# Interface swaps in an antibody Fv against an IF-2 N-terminal domain-containing protein

The starting design was an antibody Fv modelled against a translation initiation factor IF-2 N-terminal domain-containing protein from Thermomonosporaceae. All structures and binding outcomes here were computational predictions, and none was measured experimentally.

Target sequence: MTMRIYQLAKELDVETRVVLNTMYELGLFIRSAASSITPEEEKQIREELHVIRDKGQGSRRRLSTG

Starting design: VH: QVQLVQSGAEVKKPGASVKVSCKASGYTFTSYASHWVRQAPGQGLEWMGRIAPNNGITKYAPRLQDRVTMTRDTSTSTVYMELSSLRSEDTAVYYCARIGPIYPSYWGQGTTVTVSS VL: DVVMTQSPLSLPVTLGQPASISCKSSQSIDKDLGFTMLNWFQQRPGQSPRRLIYEASKRASGVPDRFSGSGSGTDFTLKISRVEAEDVGVYYCMQNSFEGDTFGQGTRLEIK

The predicted pose of the binder on its target:
């Protein structure tokens, strides 16, 4: 049910900092990368990362995985 | 293009309240935090707080939390900042902004609030 | 509450010469999350602020490469390798955190 931030990052094949930057952009609250996120927050994060990837044909500085 | 358009200048007496609006366009309003930042004449920038428009959750600067309220209206893509118990030191330009780390920063044109007797 | 302290507060510079601005935080910017949320903003006279640097050292889109940022922990620096007339303005560091943001008091850059 609940997912941790680092688990979501692994599932999406992005660095944890990409998820954290996304959460800050959306105005979500966290205490650590080990924090649980709600299903509603997870949906919002996944949707934003899909938007960034869809627009990421150009330069997207924060979604780079190296 | 992303635009943040703020309401017009306000003149207030000490003790009154002011409510500034910021209408967003060019992006999905409910997906991104809106921030408020103010700047007194000849002074630096002061972060006032942010609101997540999707759920209305706010975080306020501790110095202002007893006097500031931020709200939004998702049907008009508008955020509001209300500051109560105004003092002369609240005279400033008030900006709404998106300043998250992923995208370029976007700032409203600013709203001048003057508090004088 | 994280206090950001800039030095110098006033910085007269000769055109074409380098400039350097320091920003120190009252506590370590949170590194337990694996990122640094430190920004530099420029405010030209009469304009809204514009972000120059994010994540302490990364240039924002459209920012000339003469601007660079560095630092970690509590000590951060913005450098301009060759100051141009258009660089006149006030420069602010800002920390972002999930608990709230704070700006430095600003550094006024002027051409002498």
């Amino acid at each position: 049910m609940t997912m941790r931030i680092y688990q979501l990052a692994k599932e999406l094949d992005v660095e944890t900092r990409v998820v954290l930057n996304t959460m800050y952009e959306l105005g979500l609250f966290i205490r650590s990368a080990a924090s649980s996120i709600t299903p509603e927050e997870e949906k919002q994060i996944r949707e934003e990362l899909h938007v960034i990837r869809d627009k990421g044909q150009g330069s997207r500085r924060r979604l780079s995985t190296g | 293009q992303v635009q943040l358009v703020q309401s017009g200048a306000e003149v207030k007496k000490p003790g009154a309240s002011v409510k500034v609006s910021c209408k967003a366009s060019g992006y999905t309003f409910t997906s991104y935090a809106s921030h408020w930042v103010r700047q007194a004449p000849g002074q630096g920038l002061e972060w006032m707080g942010r609101i997540a428009p999707n759920n209305g959750i706010t975080k306020y600067a501790p110095r202002l939390q007893d006097r500031v309220t931020m709200t939004r209206d998702t049907s008009t893509s508008t955020v509001y900042m209300e500051l109560s118990s105004l003092r002369s030191e609240d005279t400033a330009v008030y900006y709404c902004a998106r300043i998250g780390p992923i995208y370029p920063s976007y700032w409203g044109q600013g709203t001048t609030v003057t508090v004088s007797s | 509450d994280v206090v950001m302290t800039q030095s110098p507060l006033s910085l007269p510079v000769t055109l074409g010469q380098p400039a350097s601005i320091s920003c120190k935080s009252s506590q370590s910017i949170d590194k337990d999350l694996g990122f640094t949320m430190l920004n530099w903003f420029q405010q030209r006279p009469g304009q809204s602020p514009r972000r120059l640097i994010y994540e302490a050292s990364k240039r924002a889109s459209g920012v000339p490469d003469r601007f660079s940022g560095s630092g970690s922990g509590t000590d951060f620096t913005l450098k301009i390798s060759r100051v141009e007339a258009e660089d006149v303005g006030v420069y602010y560091c800002m920390q972002n955190s999930f608990e709230g943001d704070t700006f430095g008091q600003g550094t006024r850059l002027e051409i002498k």

Numbering runs sequentially along each chain, with Fv residues marked heavy or light. The Fv sat around target Y24, enclosing it with heavy H35 and P101 and light M37, N96, F98 and D101. The backbones of heavy A33 and I102 hydrogen-bonded to target E25. On the flanks, light E55 formed a salt bridge with target R17, and heavy Y32 and Y103 hydrogen-bonded to target E48.

## Light Y54D

Light Y54D was predicted to be beneficial, and the mutant became the current lead. This framework tyrosine had only grazed target R61, and the aspartate made no stable contact. Neighbouring light E55 gained packing against target R17, while heavy I102 lost its contact with target T22. These small changes did not clearly explain the gain.

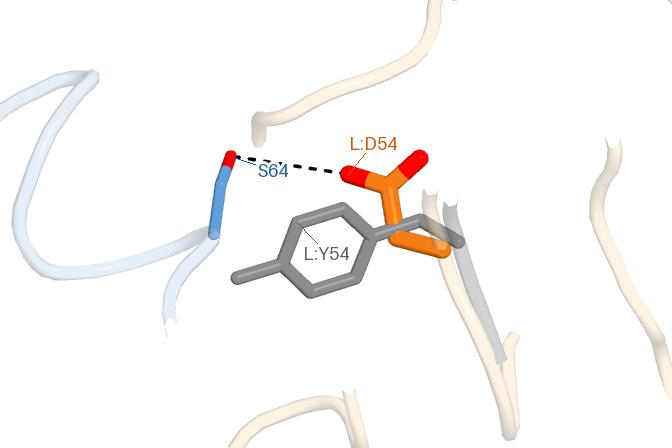
Light Y54D near target S64, with the old binder overlaid on the new pose, the old side chain gray, the new one orange and the target blue. In every panel, a dashed line is a polar contact in that particular model; some don't hold up in repeat predictions, and the text doesn't count them.

## Heavy Y32E and R50W, light F98V and D101I

Combining heavy Y32E and R50W with light F98V and D101I was predicted to be strongly deleterious, so the current lead stayed. Heavy R50 and light D101 had hydrogen-bonded to target Y24, light F98 had covered the surrounding hydrophobic patch, and heavy Y32 had rested on target E25 and I52. The mutant gave no reliable pose, and no single swap could be blamed.

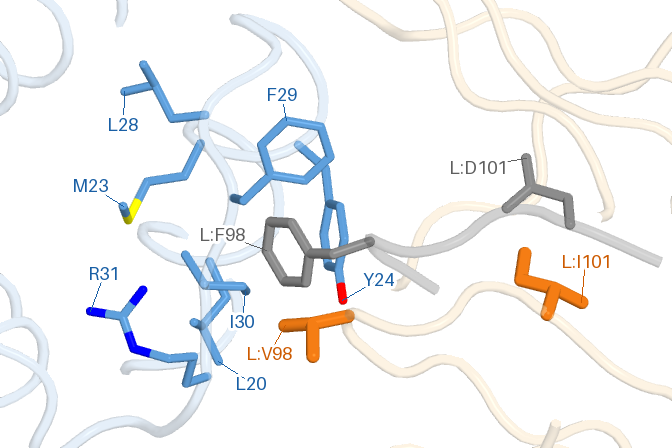
Light F98V and D101I with target M23, Y24, F29 and I30.

## Heavy Y103D, light F98Y

Together, heavy Y103D and light F98Y were predicted to be beneficial, and both were carried forward. In the current lead, heavy Y103 of CDR-H3 had only brushed the target, and the aspartate held no persistent contact. Light Y98 in CDR-L3 kept most of the phenylalanine's packing and added a hydrogen bond to the target L20 backbone. This mutant alone could not apportion the credit.

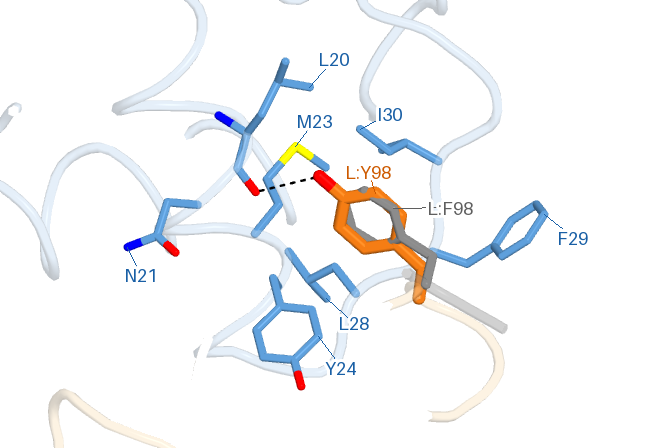
Light F98Y with target L20, M23, Y24, F29 and I30.

## Heavy T28E, light L33Q

The prediction for heavy T28E with light L33Q was neutral, and neither was kept. Both original CDR1 residues had made only marginal contact. Heavy E28 formed a salt bridge with target K55 and a backbone hydrogen bond with target Q57, while light Q33 lay against target T16. Such peripheral polar contacts may barely repay the cost of displacing water.

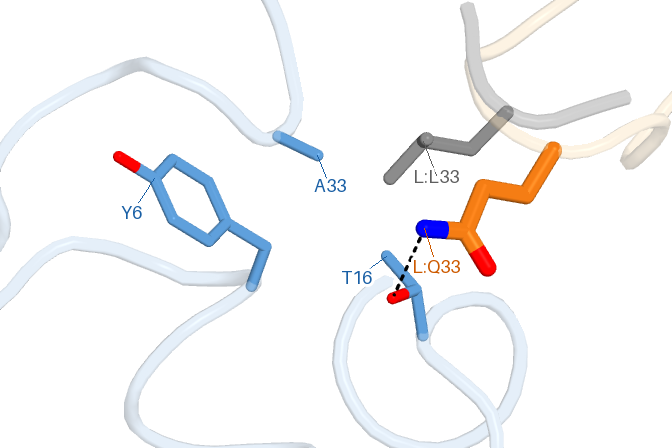
Light L33Q with target Y6, T16 and A33.

## Light Y98F

Light Y98F, a return to phenylalanine, was predicted to be neutral, and the current lead kept its tyrosine. The hydrogen bond to the target L20 backbone disappeared, but the ring still covered target M23, Y24, F29 and I30 and regained L28. The hydroxyl thus appeared dispensable, pointing to heavy Y103D as the source of the earlier gain.

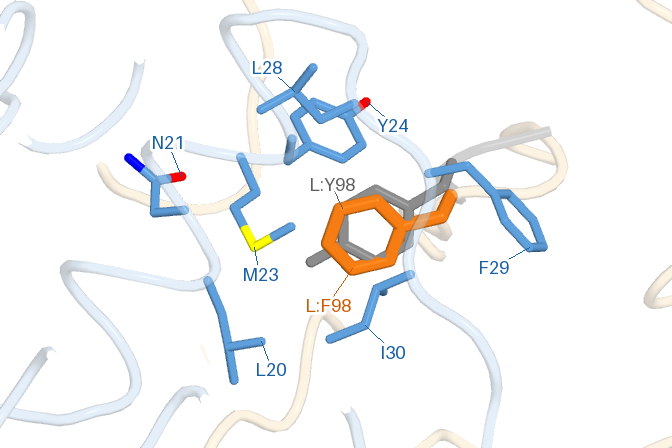
Light Y98F with target L20, M23, Y24, L28 and F29.

## Heavy P101A, I102T and D103Y, light D30N

A mutant carrying heavy P101A, I102T and D103Y plus light D30N was predicted to be severely deleterious and was dropped. Heavy P101 and I102 had packed against target Y24 and N21, respectively, whereas the other two positions lacked stable contacts. Trimming the nonpolar surface of CDR-H3 may have contributed, but the new pose was too uncertain to interpret.

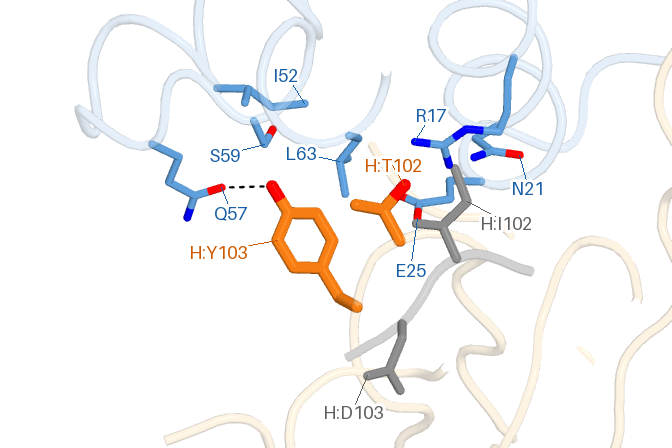
Heavy I102T and D103Y with target R17, N21 and E25.

## Heavy D103Y

On its own, heavy D103Y was predicted to be deleterious, so the aspartate remained. Although the aspartate had no steady partner, the tyrosine packed against target E25 and E48 and hydrogen-bonded to the latter. The pose shifted, however, breaking hydrogen bonds from heavy S31, A33 and R50 to target E48, E25 and Y24, respectively. Accommodating the ring apparently cost more than its contacts returned.

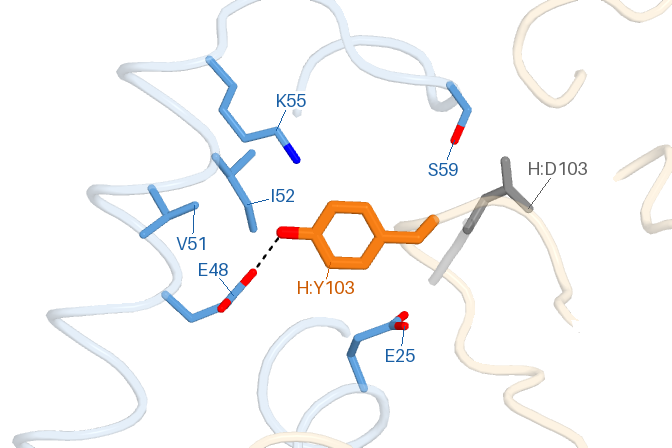
Heavy D103Y with target E25 and E48, the old binder superimposed on the new pose.

## Light D54Y

Restoring the framework tyrosine through light D54Y was predicted to be neutral, leaving the current lead unchanged. Neither residue engaged the target consistently. Elsewhere, heavy D103 gained a hydrogen bond to target N21 but approached the like charge of target E25. The earlier advantage of light D54 seemed to depend on the surrounding sequence.

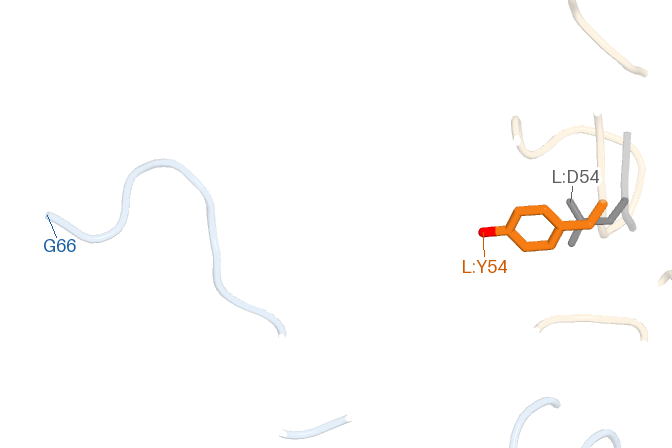
Light D54Y with target G66.

## Heavy N54K, light D54Y, N96L and Y98F

Heavy N54K with light D54Y, N96L and Y98F was predicted to be beneficial, and this mutant became the current lead. In a shifted pose, heavy K54 in CDR-H2 kept the contact with target L26 and added salt bridges to target E47 and E48. Light L96 gave up a hydrogen bond to target Y24 but still packed against it. Light F98 covered the hydrophobic patch, and light Y54 stayed unengaged.

Because both reversions had been neutral individually, the gain probably came from the lysine's charge pairing, the leucine's nonpolar fit, or both.

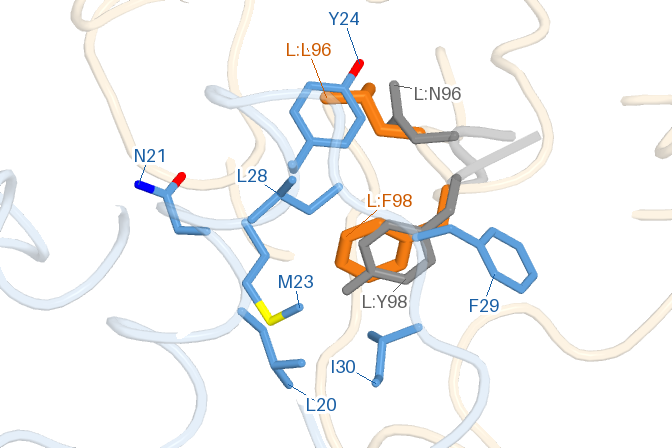
Light Y98F and N96L with target L20, M23, Y24 and F29.

## Heavy A52Y and K54Q

The CDR-H2 swaps heavy A52Y and K54Q were predicted to be deleterious as a pair and were not retained. The tyrosine spread over target E25, L26 and G27, where alanine had met only L26. The uncharged glutamine lost both salt bridges and merely skimmed target Q44. The pose moved, and heavy N55 and I57 lost contacts too, suggesting crowding, lost charge pairing, or both.

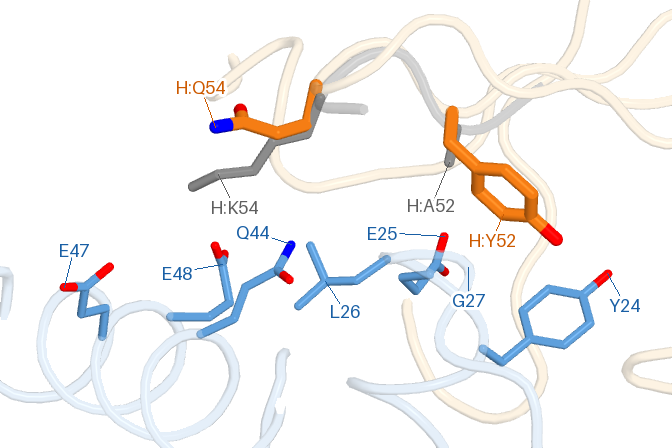
Heavy A52Y and K54Q with target L26, G27, Q44, E47 and E48.

## Heavy Y32W and K54P, light Y54R and F98W

A deleterious effect was predicted for heavy Y32W and K54P with light Y54R and F98W, and the current lead stood. Heavy W32 still reached target E25 in the altered pose, but the proline removed the lysine's salt bridges, and light R54 brought positive charge near target R17. Light W98 lay on target F29, I30 and R31, having left L20, M23, Y24 and L28, perhaps because it was too large.

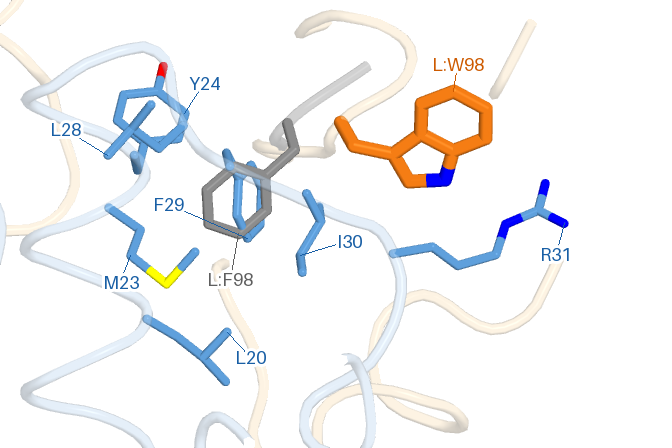
Light F98W with target Y24, F29, I30 and R31.

## Heavy Y32N

Heavy Y32N in CDR-H1 was predicted to be neutral and was not adopted. The asparagine kept the tyrosine's contact with target E25 but not with R62. Heavy A33 lost packing and a backbone hydrogen bond with target E25, and heavy K54 lost its bridge to target E47. Neither the ring nor these particular contacts appeared essential.

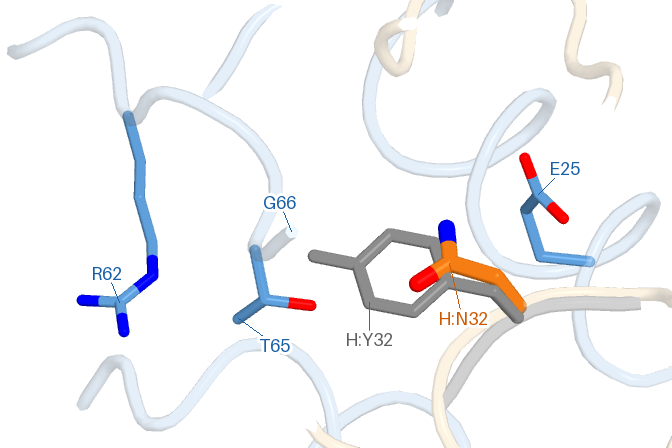
Heavy Y32N with target E25 and R62.

## Heavy A52K, light K58W

Pairing heavy A52K with light K58W was predicted to be strongly deleterious, and both were discarded. Heavy K52 added a salt bridge to target E48, while light W58 in CDR-L2 removed a like charge near target R17 and lay against target R60 and R61. Yet the pose shifted, separating heavy A33 from target E25 and heavy K54 from target L26. The bulkier residues may have spoiled the overall fit despite attractive local chemistry.

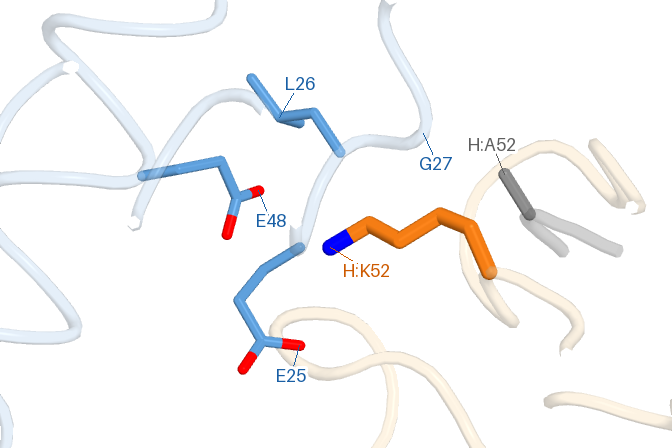
Heavy A52K with target E25, L26, G27 and E48.

## Light D101T

The single CDR-L3 swap light D101T was predicted to be deleterious, so the current lead kept aspartate. Threonine preserved the hydrogen bond to target Y24 but not the packing. Despite some gains elsewhere, heavy K54 lost contact with target L26 and E47, and light F35 with target N21. The aspartate's shape or charge therefore seemed to matter beyond its hydrogen bond.

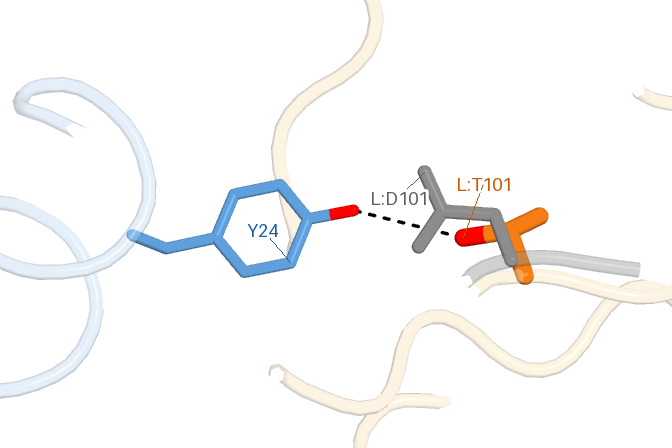
Light D101T with target Y24.

## Heavy H35Y, K54H, P101E and D103K

Heavy H35Y, K54H, P101E and D103K were jointly predicted to be highly deleterious, and none was carried forward. As the pose changed, heavy positions 35 and 101 left target Y24, and heavy R50 lost its hydrogen bond to it. Heavy H54 hydrogen-bonded to target Q44 but formed no salt bridges, while heavy E101 and K103 made backbone hydrogen bonds with target E25. Opening the enclosure around target Y24 plausibly contributed to the loss.

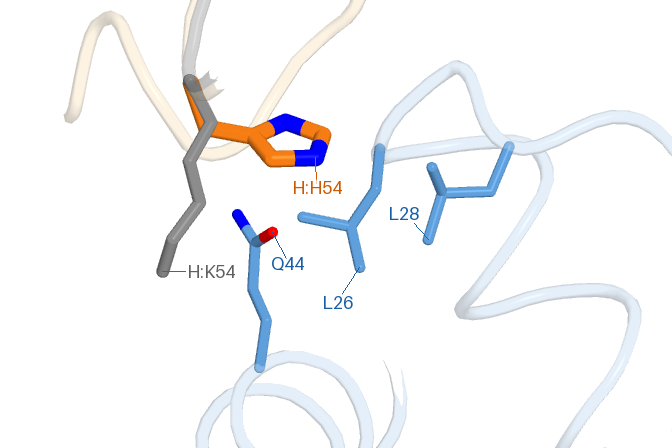
Heavy K54H with target L26, L28 and Q44, the old binder overlaid on the new pose.

## Heavy S31T, A52V, G100S and I102T

The set of heavy S31T, A52V, G100S and I102T was predicted to be deleterious and did not replace the current lead. Heavy T31 traded hydrogen bonds with target E48 and R62 for packing on target I52. Heavy T102 lost contact with target R17 and a backbone bond to target N21. Heavy V52 and S100 engaged target E25, but heavy Y32 and A33 no longer packed there, suggesting limited room.

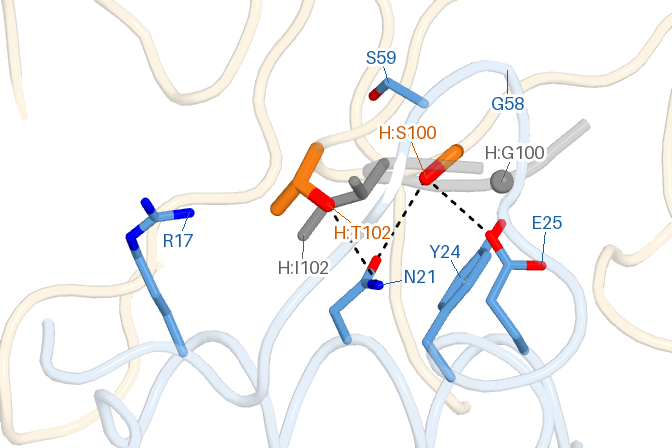
Heavy I102T and G100S with target R17, N21, Y24 and E25.

## Heavy N54K and Y103D, light N96L

The best design overall differed from the start by heavy N54K, heavy Y103D and light N96L. It was predicted to bind far better, and its interface was modelled with confidence.

Final design: VH: QVQLVQSGAEVKKPGASVKVSCKASGYTFTSYASHWVRQAPGQGLEWMGRIAPKNGITKYAPRLQDRVTMTRDTSTSTVYMELSSLRSEDTAVYYCARIGPIDPSYWGQGTTVTVSS VL: DVVMTQSPLSLPVTLGQPASISCKSSQSIDKDLGFTMLNWFQQRPGQSPRRLIYEASKRASGVPDRFSGSGSGTDFTLKISRVEAEDVGVYYCMQLSFEGDTFGQGTRLEIK

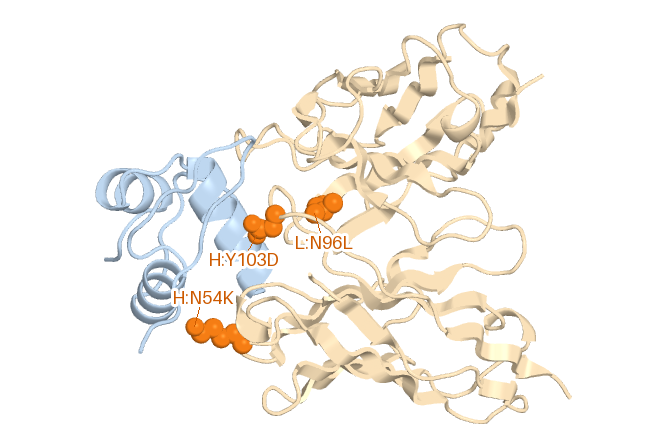
The whole final complex, with the target pale blue, the binder pale orange and side chains differing from the start as orange spheres.

The predictions favored a binder that enclosed target Y24, with packing from heavy H35, heavy P101 and light L96 and hydrogen bonds from heavy R50 and light D101. Phenylalanine or tyrosine at light 98 suited the adjacent hydrophobic patch. Around this core, the best model paired heavy K54 with target E47 and E48, light E55 with target R17, and light E99 with target R31, while nonpolar heavy I102 rested on target R17 and N21.

Single swaps supported aspartate over tyrosine at heavy 103 and over threonine at light 101, whereas heavy 32 tolerated asparagine. Combined swaps suggested, less directly, keeping heavy 52 small and heavy 54 positive, and avoiding valine or tryptophan at light 98. Overall, the predictions disfavored added bulk or new contacts that came at the expense of the fit along target Y24, E25 and L26.